Client: The target is ribosomal protein L17 of the 50S subunit, from Candidatus Niyogibacteria, possibly just one domain of it. Its sequence is: MRHRKKGRKFGRVRKTRKAFLKSVLRSFVERGKIETTLARAKTVGSLAEKLVTKAKKGGLSKRREIMFWLTPSQTSKILEISQAFKNRRGGYTRITRTRRREHDKAEMAILEFVK

The starting nanobody, numbered sequentially like the target, is: QVQLQESGGGLVQAGGSLRLSCTVSGRTAGFYAMGWFRQAAGKGREFVAAMDRSDGETYHTDSVKGRFTISKDSAKNTMYLQMNSLKPEDTAVYYCAHSVLLAFFGNPDLIRNWGQGTQVTVSS

Modelled complex:
């Protein structure tokens, strides 16, 4: 019976993806508009819309859920964004495709809060 | 809540200059955008200029580009609109506005915080 020692496991997804998503989401909440890959724009856009919905519902439980993703300052900002959208029922963000990034052909997009 | 106080309006001859000021007081949290709208008699509020407080990025409507400059003094919590080469068409009530996002200056219905307005009159 032969043992194989592998330095690293292939195909294993690292839990640092959530930390990266937090970073991109935080940048989006701060600026209201970011350019990123189309795939990231879709993921972060969905997360941001869920946070706006939670902020509109309010309460301590919802605030704690928002603070998992955002700093205290950014949590206050998303709460104020939600008040600007008080008369809107979803669709708080828009994605606009822009270009392909030359070196890796990634499809790029702008994610922004709707006006 | 956030309170905005404009100053610096007045009467000026065409070609002249004015500097408007907007001082922010009350509760503020995080990074916000500030800017100016104007309203001529019988018209709606028109976007003039805005600035992101975090990085100082600025935007101006085409009709004032090159003539008006928006700036800030963070130590005084004050935003300025330097208006040069004034024209009679610039006559309006100028409103300071505050928003959580710069992008919201594209739609005045999304602006929740306004100053009282200051009159600018440019005579020919």

Where is the site?

Consultant: It spans the target's helical residues V29 to R31 and S73 to F85, along with loop residue G32, strand residue F113, and V114 and K115 at the tail. Every structure and binding outcome here is computed, not measured.

Client: The starting design is our first incumbent. In which direction do F31Y and L110Q push binding?

Consultant: Downward, in the prediction. In CDR1, F31 lies against target E30 and makes a backbone hydrogen bond to K77. In CDR3, L110 covers target A84, F85 and K115. The variant has no reliable pose; polar glutamine may suit that greasy patch poorly.

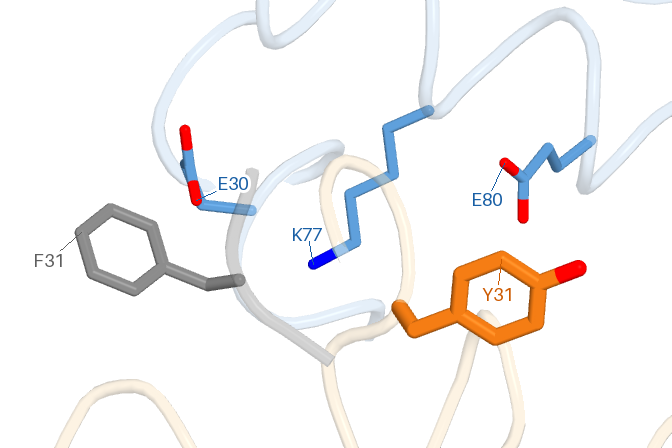
F31Y overlaid on the earlier pose near target E30, K77 and E80, with the old side chain gray, the new orange and target residues blue. Dashes in these pictures mark polar contacts in a single prediction; the text follows the consensus of the predictions, so the two can differ.

Client: Would D55F with L101E leave binding unaffected?

Consultant: No, predicted binding drops, and the placement becomes uncertain. D55 in CDR2 has no lasting contact, but L101 in CDR3 rests on target G32, I81 and F113. Burying a charge there is probably costly.

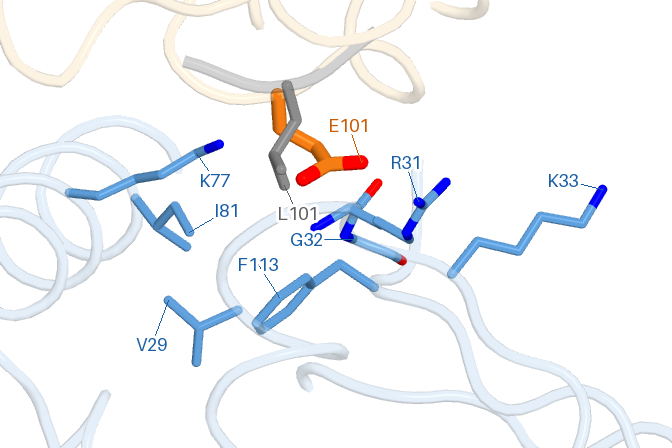
L101E overlaid on the earlier pose near target G32, I81 and F113.

Client: Are A29S, F104L and L110V together an improvement or a regression?

Consultant: A predicted regression, with no dependable pose. A29 only grazes target S76, whereas F104 and L110 both cover A84 and F85. Shrinking both may leave that surface underfilled.

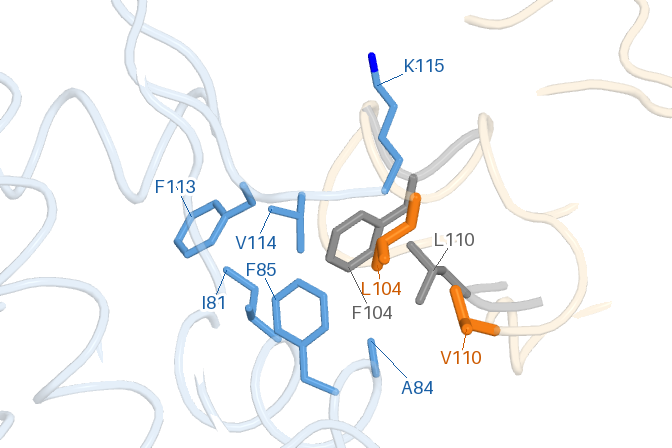
F104L and L110V overlaid on the earlier pose near target A84, F85 and K115.

Client: Which way do D55H and R112L move binding?

Consultant: Upward, as modelled, making this the incumbent. H55 brushes target R31. At the end of CDR3, L112 keeps arginine's contact with Q83 and adds A84, a natural partner for leucine. F104 gains target F113, while F31 loses its hydrogen bond. Either mutation could be responsible.

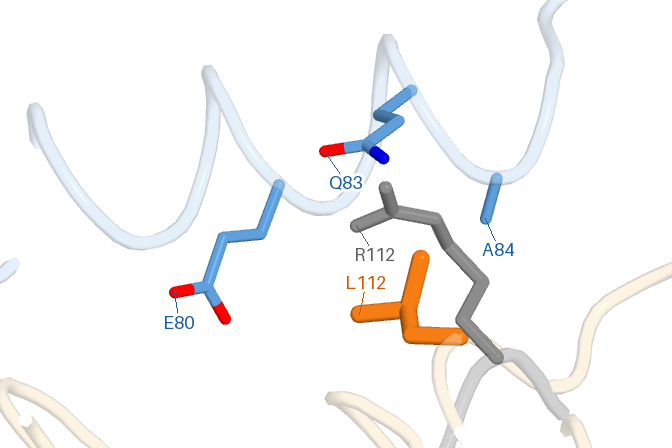
R112L beside target E80, Q83 and A84.

Client: Is binding indifferent to L101I plus L112F?

Consultant: No, it is predicted to fall sharply, with no trustworthy pose. L101 sits on target G32 and F113, and L112 on Q83 and A84. Both replacements stay hydrophobic, so shape is the likelier problem.

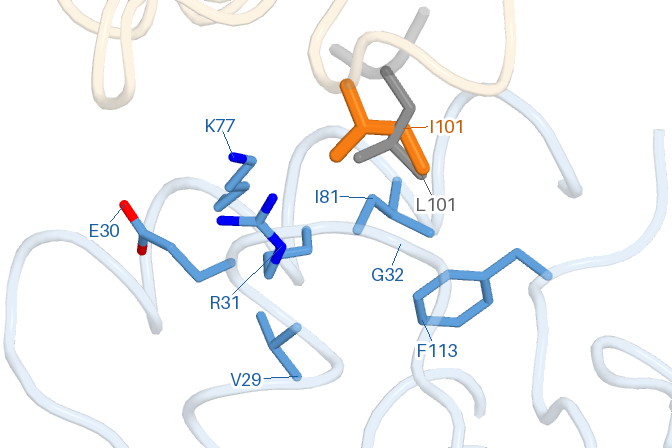
L101I beside target G32, I81 and F113.

Client: Do N107D and L110Y improve on the incumbent?

Consultant: They are a large predicted regression. N107 in CDR3 leans on target K115, so aspartate might seem attractive, but no convincing complex emerges. Tyrosine may be too bulky for leucine's place against A84, F85 and K115.

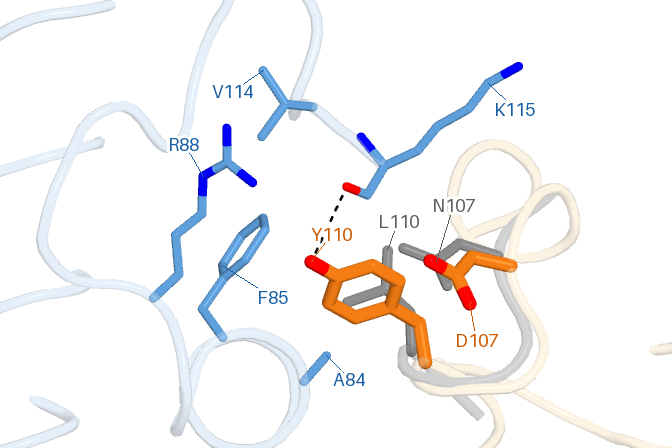
L110Y and N107D near target A84, F85 and K115.

Client: Where do F31Y and L112R take binding?

Consultant: Downward, by the prediction. Neither residue at binder position 31 holds a steady contact. Arginine touches target Q83 and A84 as leucine does, and V100 gains a backbone hydrogen bond to K77, so the contacts don't explain the loss.

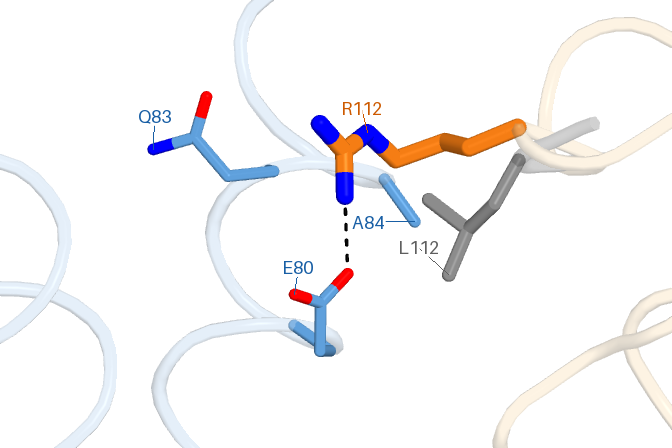
L112R beside target E80, Q83 and A84.

Client: Would F31Y with L112I leave binding as it is?

Consultant: No, computed binding drops steeply and the pose is unresolved. This differs from the previous variant only at 112, so isoleucine fares worse than arginine here. Branching next to the backbone may fit badly against target Q83 and A84.

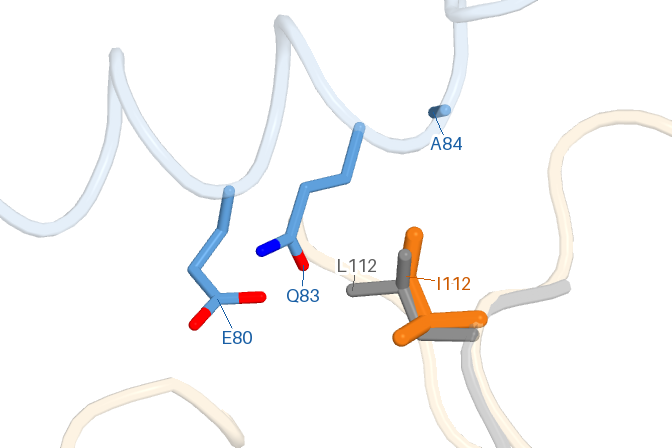
L112I beside target E80, Q83 and A84.

Client: Are F31I and V100D a gain or a setback?

Consultant: A large predicted setback, without a credible pose. F31 has no steady partner, but V100 in CDR3 nestles against target K77, E80 and I81. Aspartate would put a negative charge beside E80 and nonpolar I81, a plausible cause.

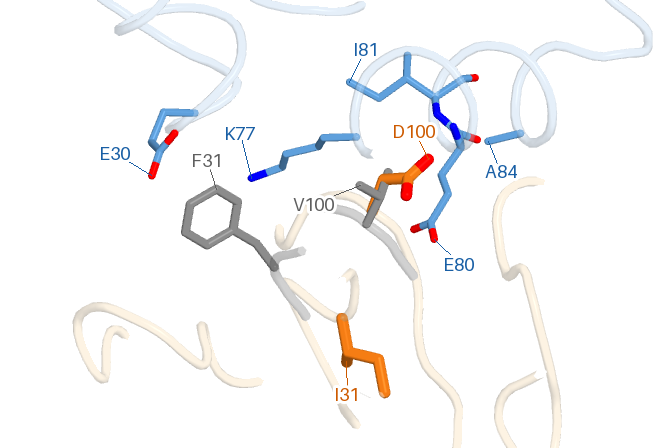
V100D and F31I overlaid on the earlier pose near target E30, K77, E80 and I81.

Client: In which direction do F31H and F104L push binding?

Consultant: Far downward, in the model, and no placement is reliable. F104 spreads over target A84, F85 and F113, and leucine probably cannot match a flat ring against those aromatics. Still, both variants with F104L carry other mutations.

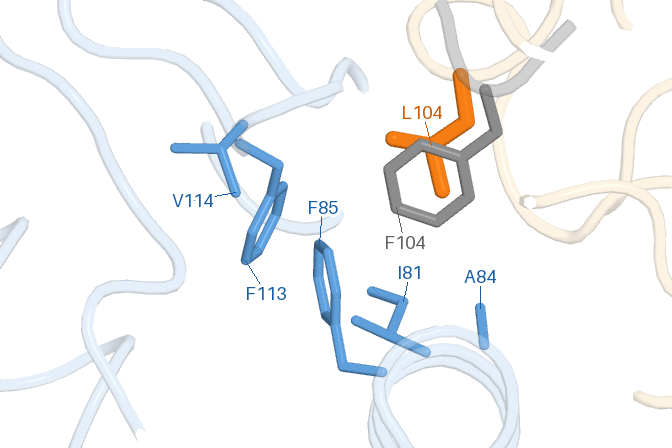
F104L beside target A84, F85 and F113.

Client: Is it true that F31L and L112G make no difference?

Consultant: No, binding is expected to drop. Position 31 stays out of steady contact, while glycine gives up leucine's hold on target Q83 and A84, and L110 slips off F85. L112 may help seat its neighbor.

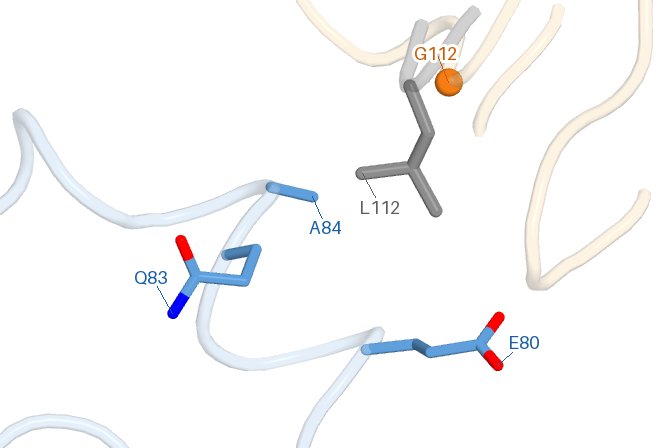
L112G beside target E80, Q83 and A84.

Client: How do H55D, L110V and L112R compare with the incumbent?

Consultant: As a large predicted regression, with an uncertain pose. Two mutations restore starting residues, so this is the starting design plus L110V. The start does have a defined pose, which suggests valine is too short to cover target A84, F85 and K115.

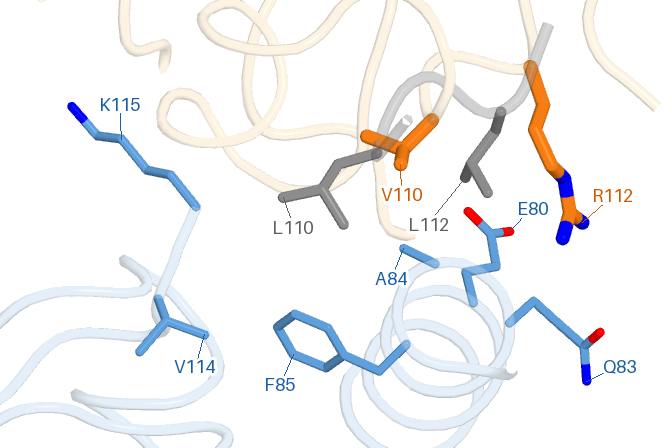
L110V and L112R near target Q83, A84, F85 and K115.

Client: Which way do G30N, Y32W and A103S send binding?

Consultant: Strongly upward, as predicted, and all three carry forward. In CDR1, Y32 has no steady contact, whereas W32 lies against target K77 and E80 and hydrogen-bonds to E80. Tryptophan offers both a broad face for their long side chains and an NH donor. N30 just reaches target S76, and S103, like alanine, grazes K115. W32 is the likeliest contributor, though it isn't isolated.

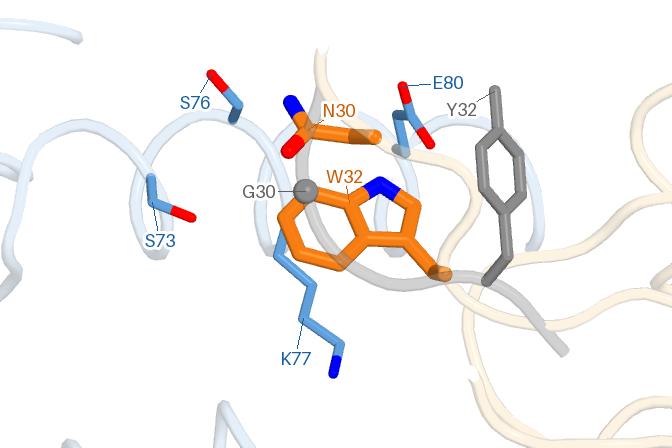
Y32W and G30N near target S76, K77 and E80.

Client: Do L101I and S103E leave binding unchanged?

Consultant: No, predicted binding falls heavily, with no settled pose. Glutamate could in principle pair with target K115, which S103 skims. But L101I again accompanies a large loss, hinting that target G32 and F113 favor leucine's shape.

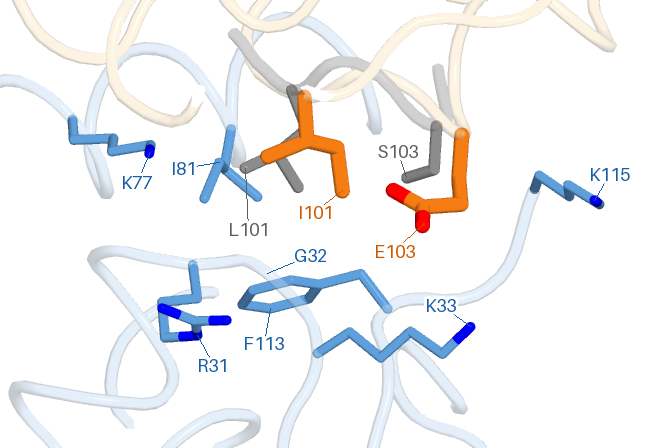
L101I and S103E near target G32, F113 and K115.

Client: Is the F104Y, D109Q and L110I variant better or worse?

Consultant: Much worse in the prediction, and not reliably placed. D109 only skirts target A84, while F104 and L110 cover A84 and F85. An added hydroxyl or a shifted branch could disturb that nonpolar fit.

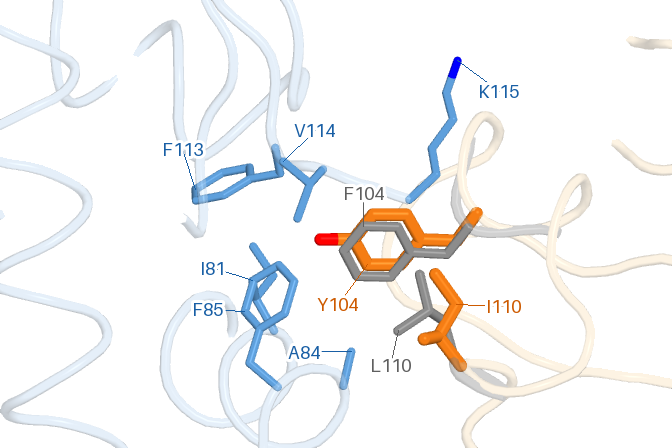
F104Y and L110I near target A84, F85 and F113.

Client: What direction does binding take with R27Y and N107L?

Consultant: Steeply downward, as computed. R27 in CDR1 forms a salt bridge with target E80, which tyrosine merely brushes. L107 sits more fully on target K115 than asparagine does, but L110 loses that contact. The missing charge pair may well matter.

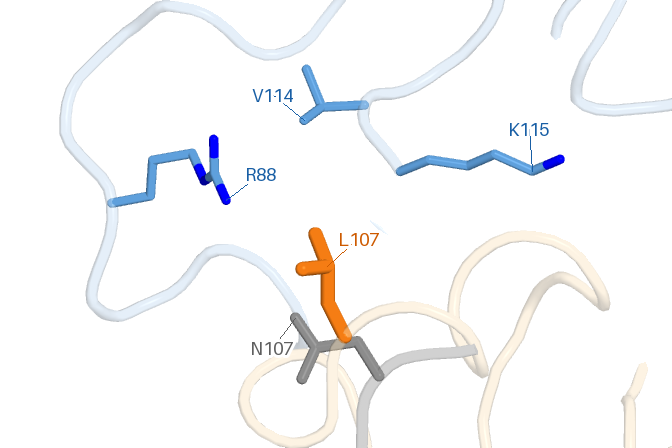
N107L near target R88, V114 and K115.

Client: Would H98N, V100R and L101W leave binding unaffected?

Consultant: No, a large drop is predicted, and the pose shifts. N98 loses histidine's light touch on target E80, and R100 leaves K77, E80 and I81, only grazing A84. W101 hydrogen-bonds to the target's V29 backbone and covers R31, G32, I81 and F113. Binder H55 gains a hydrogen bond to target E30, and E57 a salt bridge to R31. Yet F104 comes off A84, F85 and F113, and the new contacts apparently cannot compensate.

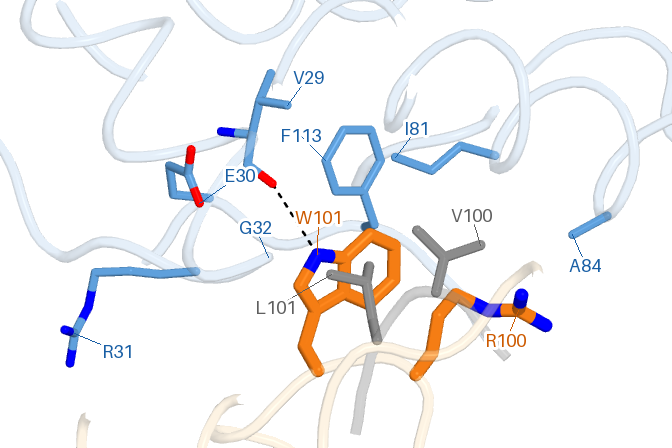
L101W and V100R near target V29, R31, I81 and F113.

Client: Are N30P and V100P an improvement or a regression?

Consultant: A predicted improvement, giving a new incumbent. P30 drops the faint contact with target S76. P100 keeps valine's contacts with E80 and I81 but not K77, and L101 gains I81. Proline may stiffen the loops in a useful shape, though the credit cannot be divided.

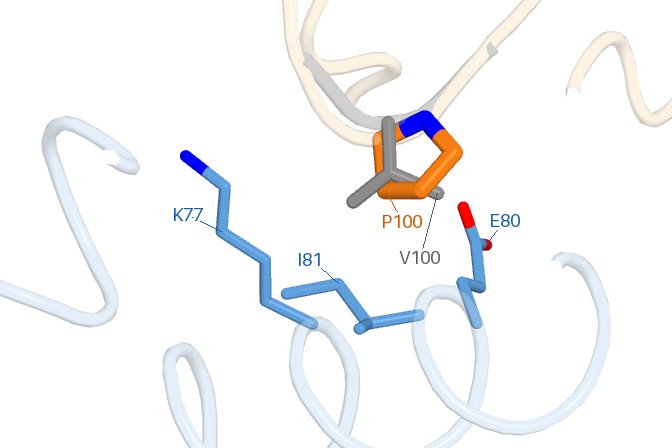
V100P beside target K77, E80 and I81.

Client: In which direction do W32Y and F104H push binding?

Consultant: Far downward, in the prediction. W32 covers target S76, K77 and E80, whereas tyrosine hardly reaches the latter two. H104 keeps F85 and hydrogen-bonds to the target's V114 backbone, but loses I81, A84 and F113. L101, N107 and L110 also shed contacts, although F31 engages target E30 and K77. Smaller rings seem to cover too little.

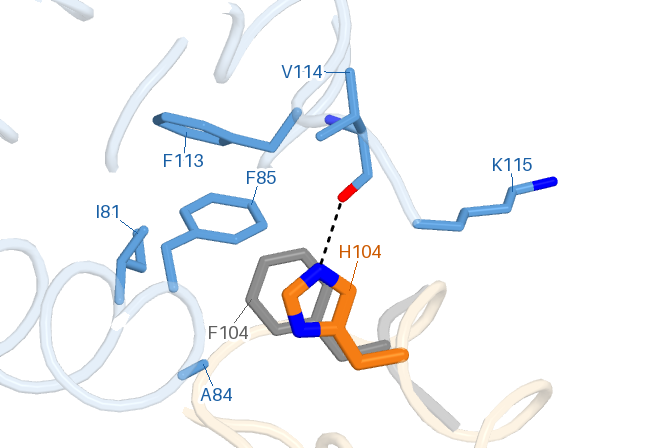
F104H near target I81, A84, F85, F113 and V114.

Client: Which design is best overall?

Consultant: The incumbent with both prolines, carrying G30P, Y32W, D55H, V100P, A103S and R112L relative to the start. Its predicted binding is far better, and its modelled interface is confident. Its sequence is: QVQLQESGGGLVQAGGSLRLSCTVSGRTAPFWAMGWFRQAAGKGREFVAAMDRSHGETYHTDSVKGRFTISKDSAKNTMYLQMNSLKPEDTAVYYCAHSPLLSFFGNPDLILNWGQGTQVTVSS

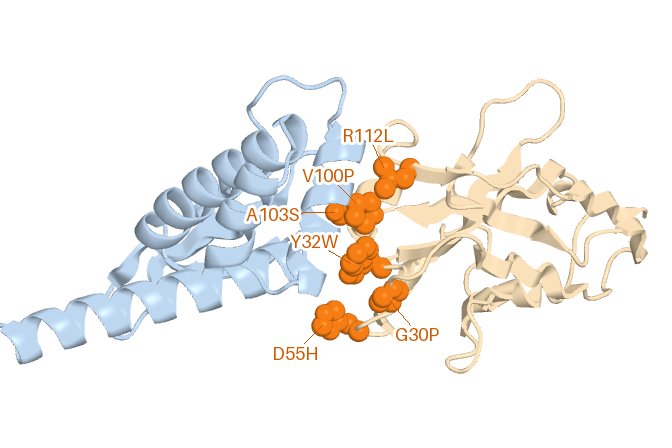
The final complex, with the target pale blue, the binder pale orange and side chains that differ from the start as orange spheres.

Client: So what does this target want from a binder?

Consultant: The predictions favor close nonpolar coverage of target I81, A84, F85 and F113, supplied by CDR3: phenylalanine at 104, leucines at 101 and 110, and a compact, uncharged residue such as proline at 100. Leucine at 112 extends this to target Q83, and N107 rests on K115. From CDR1, they favor tryptophan at 32 over target S76, K77 and E80, and arginine at 27 to pair with E80.

They disfavor charges at 100 or 101, smaller or more polar residues at 104, and even conservative replacements of those leucines. Extra hydrogen bonds are not expected to repay lost hydrophobic coverage. Because the mutations come in groups, most of these preferences remain inferences.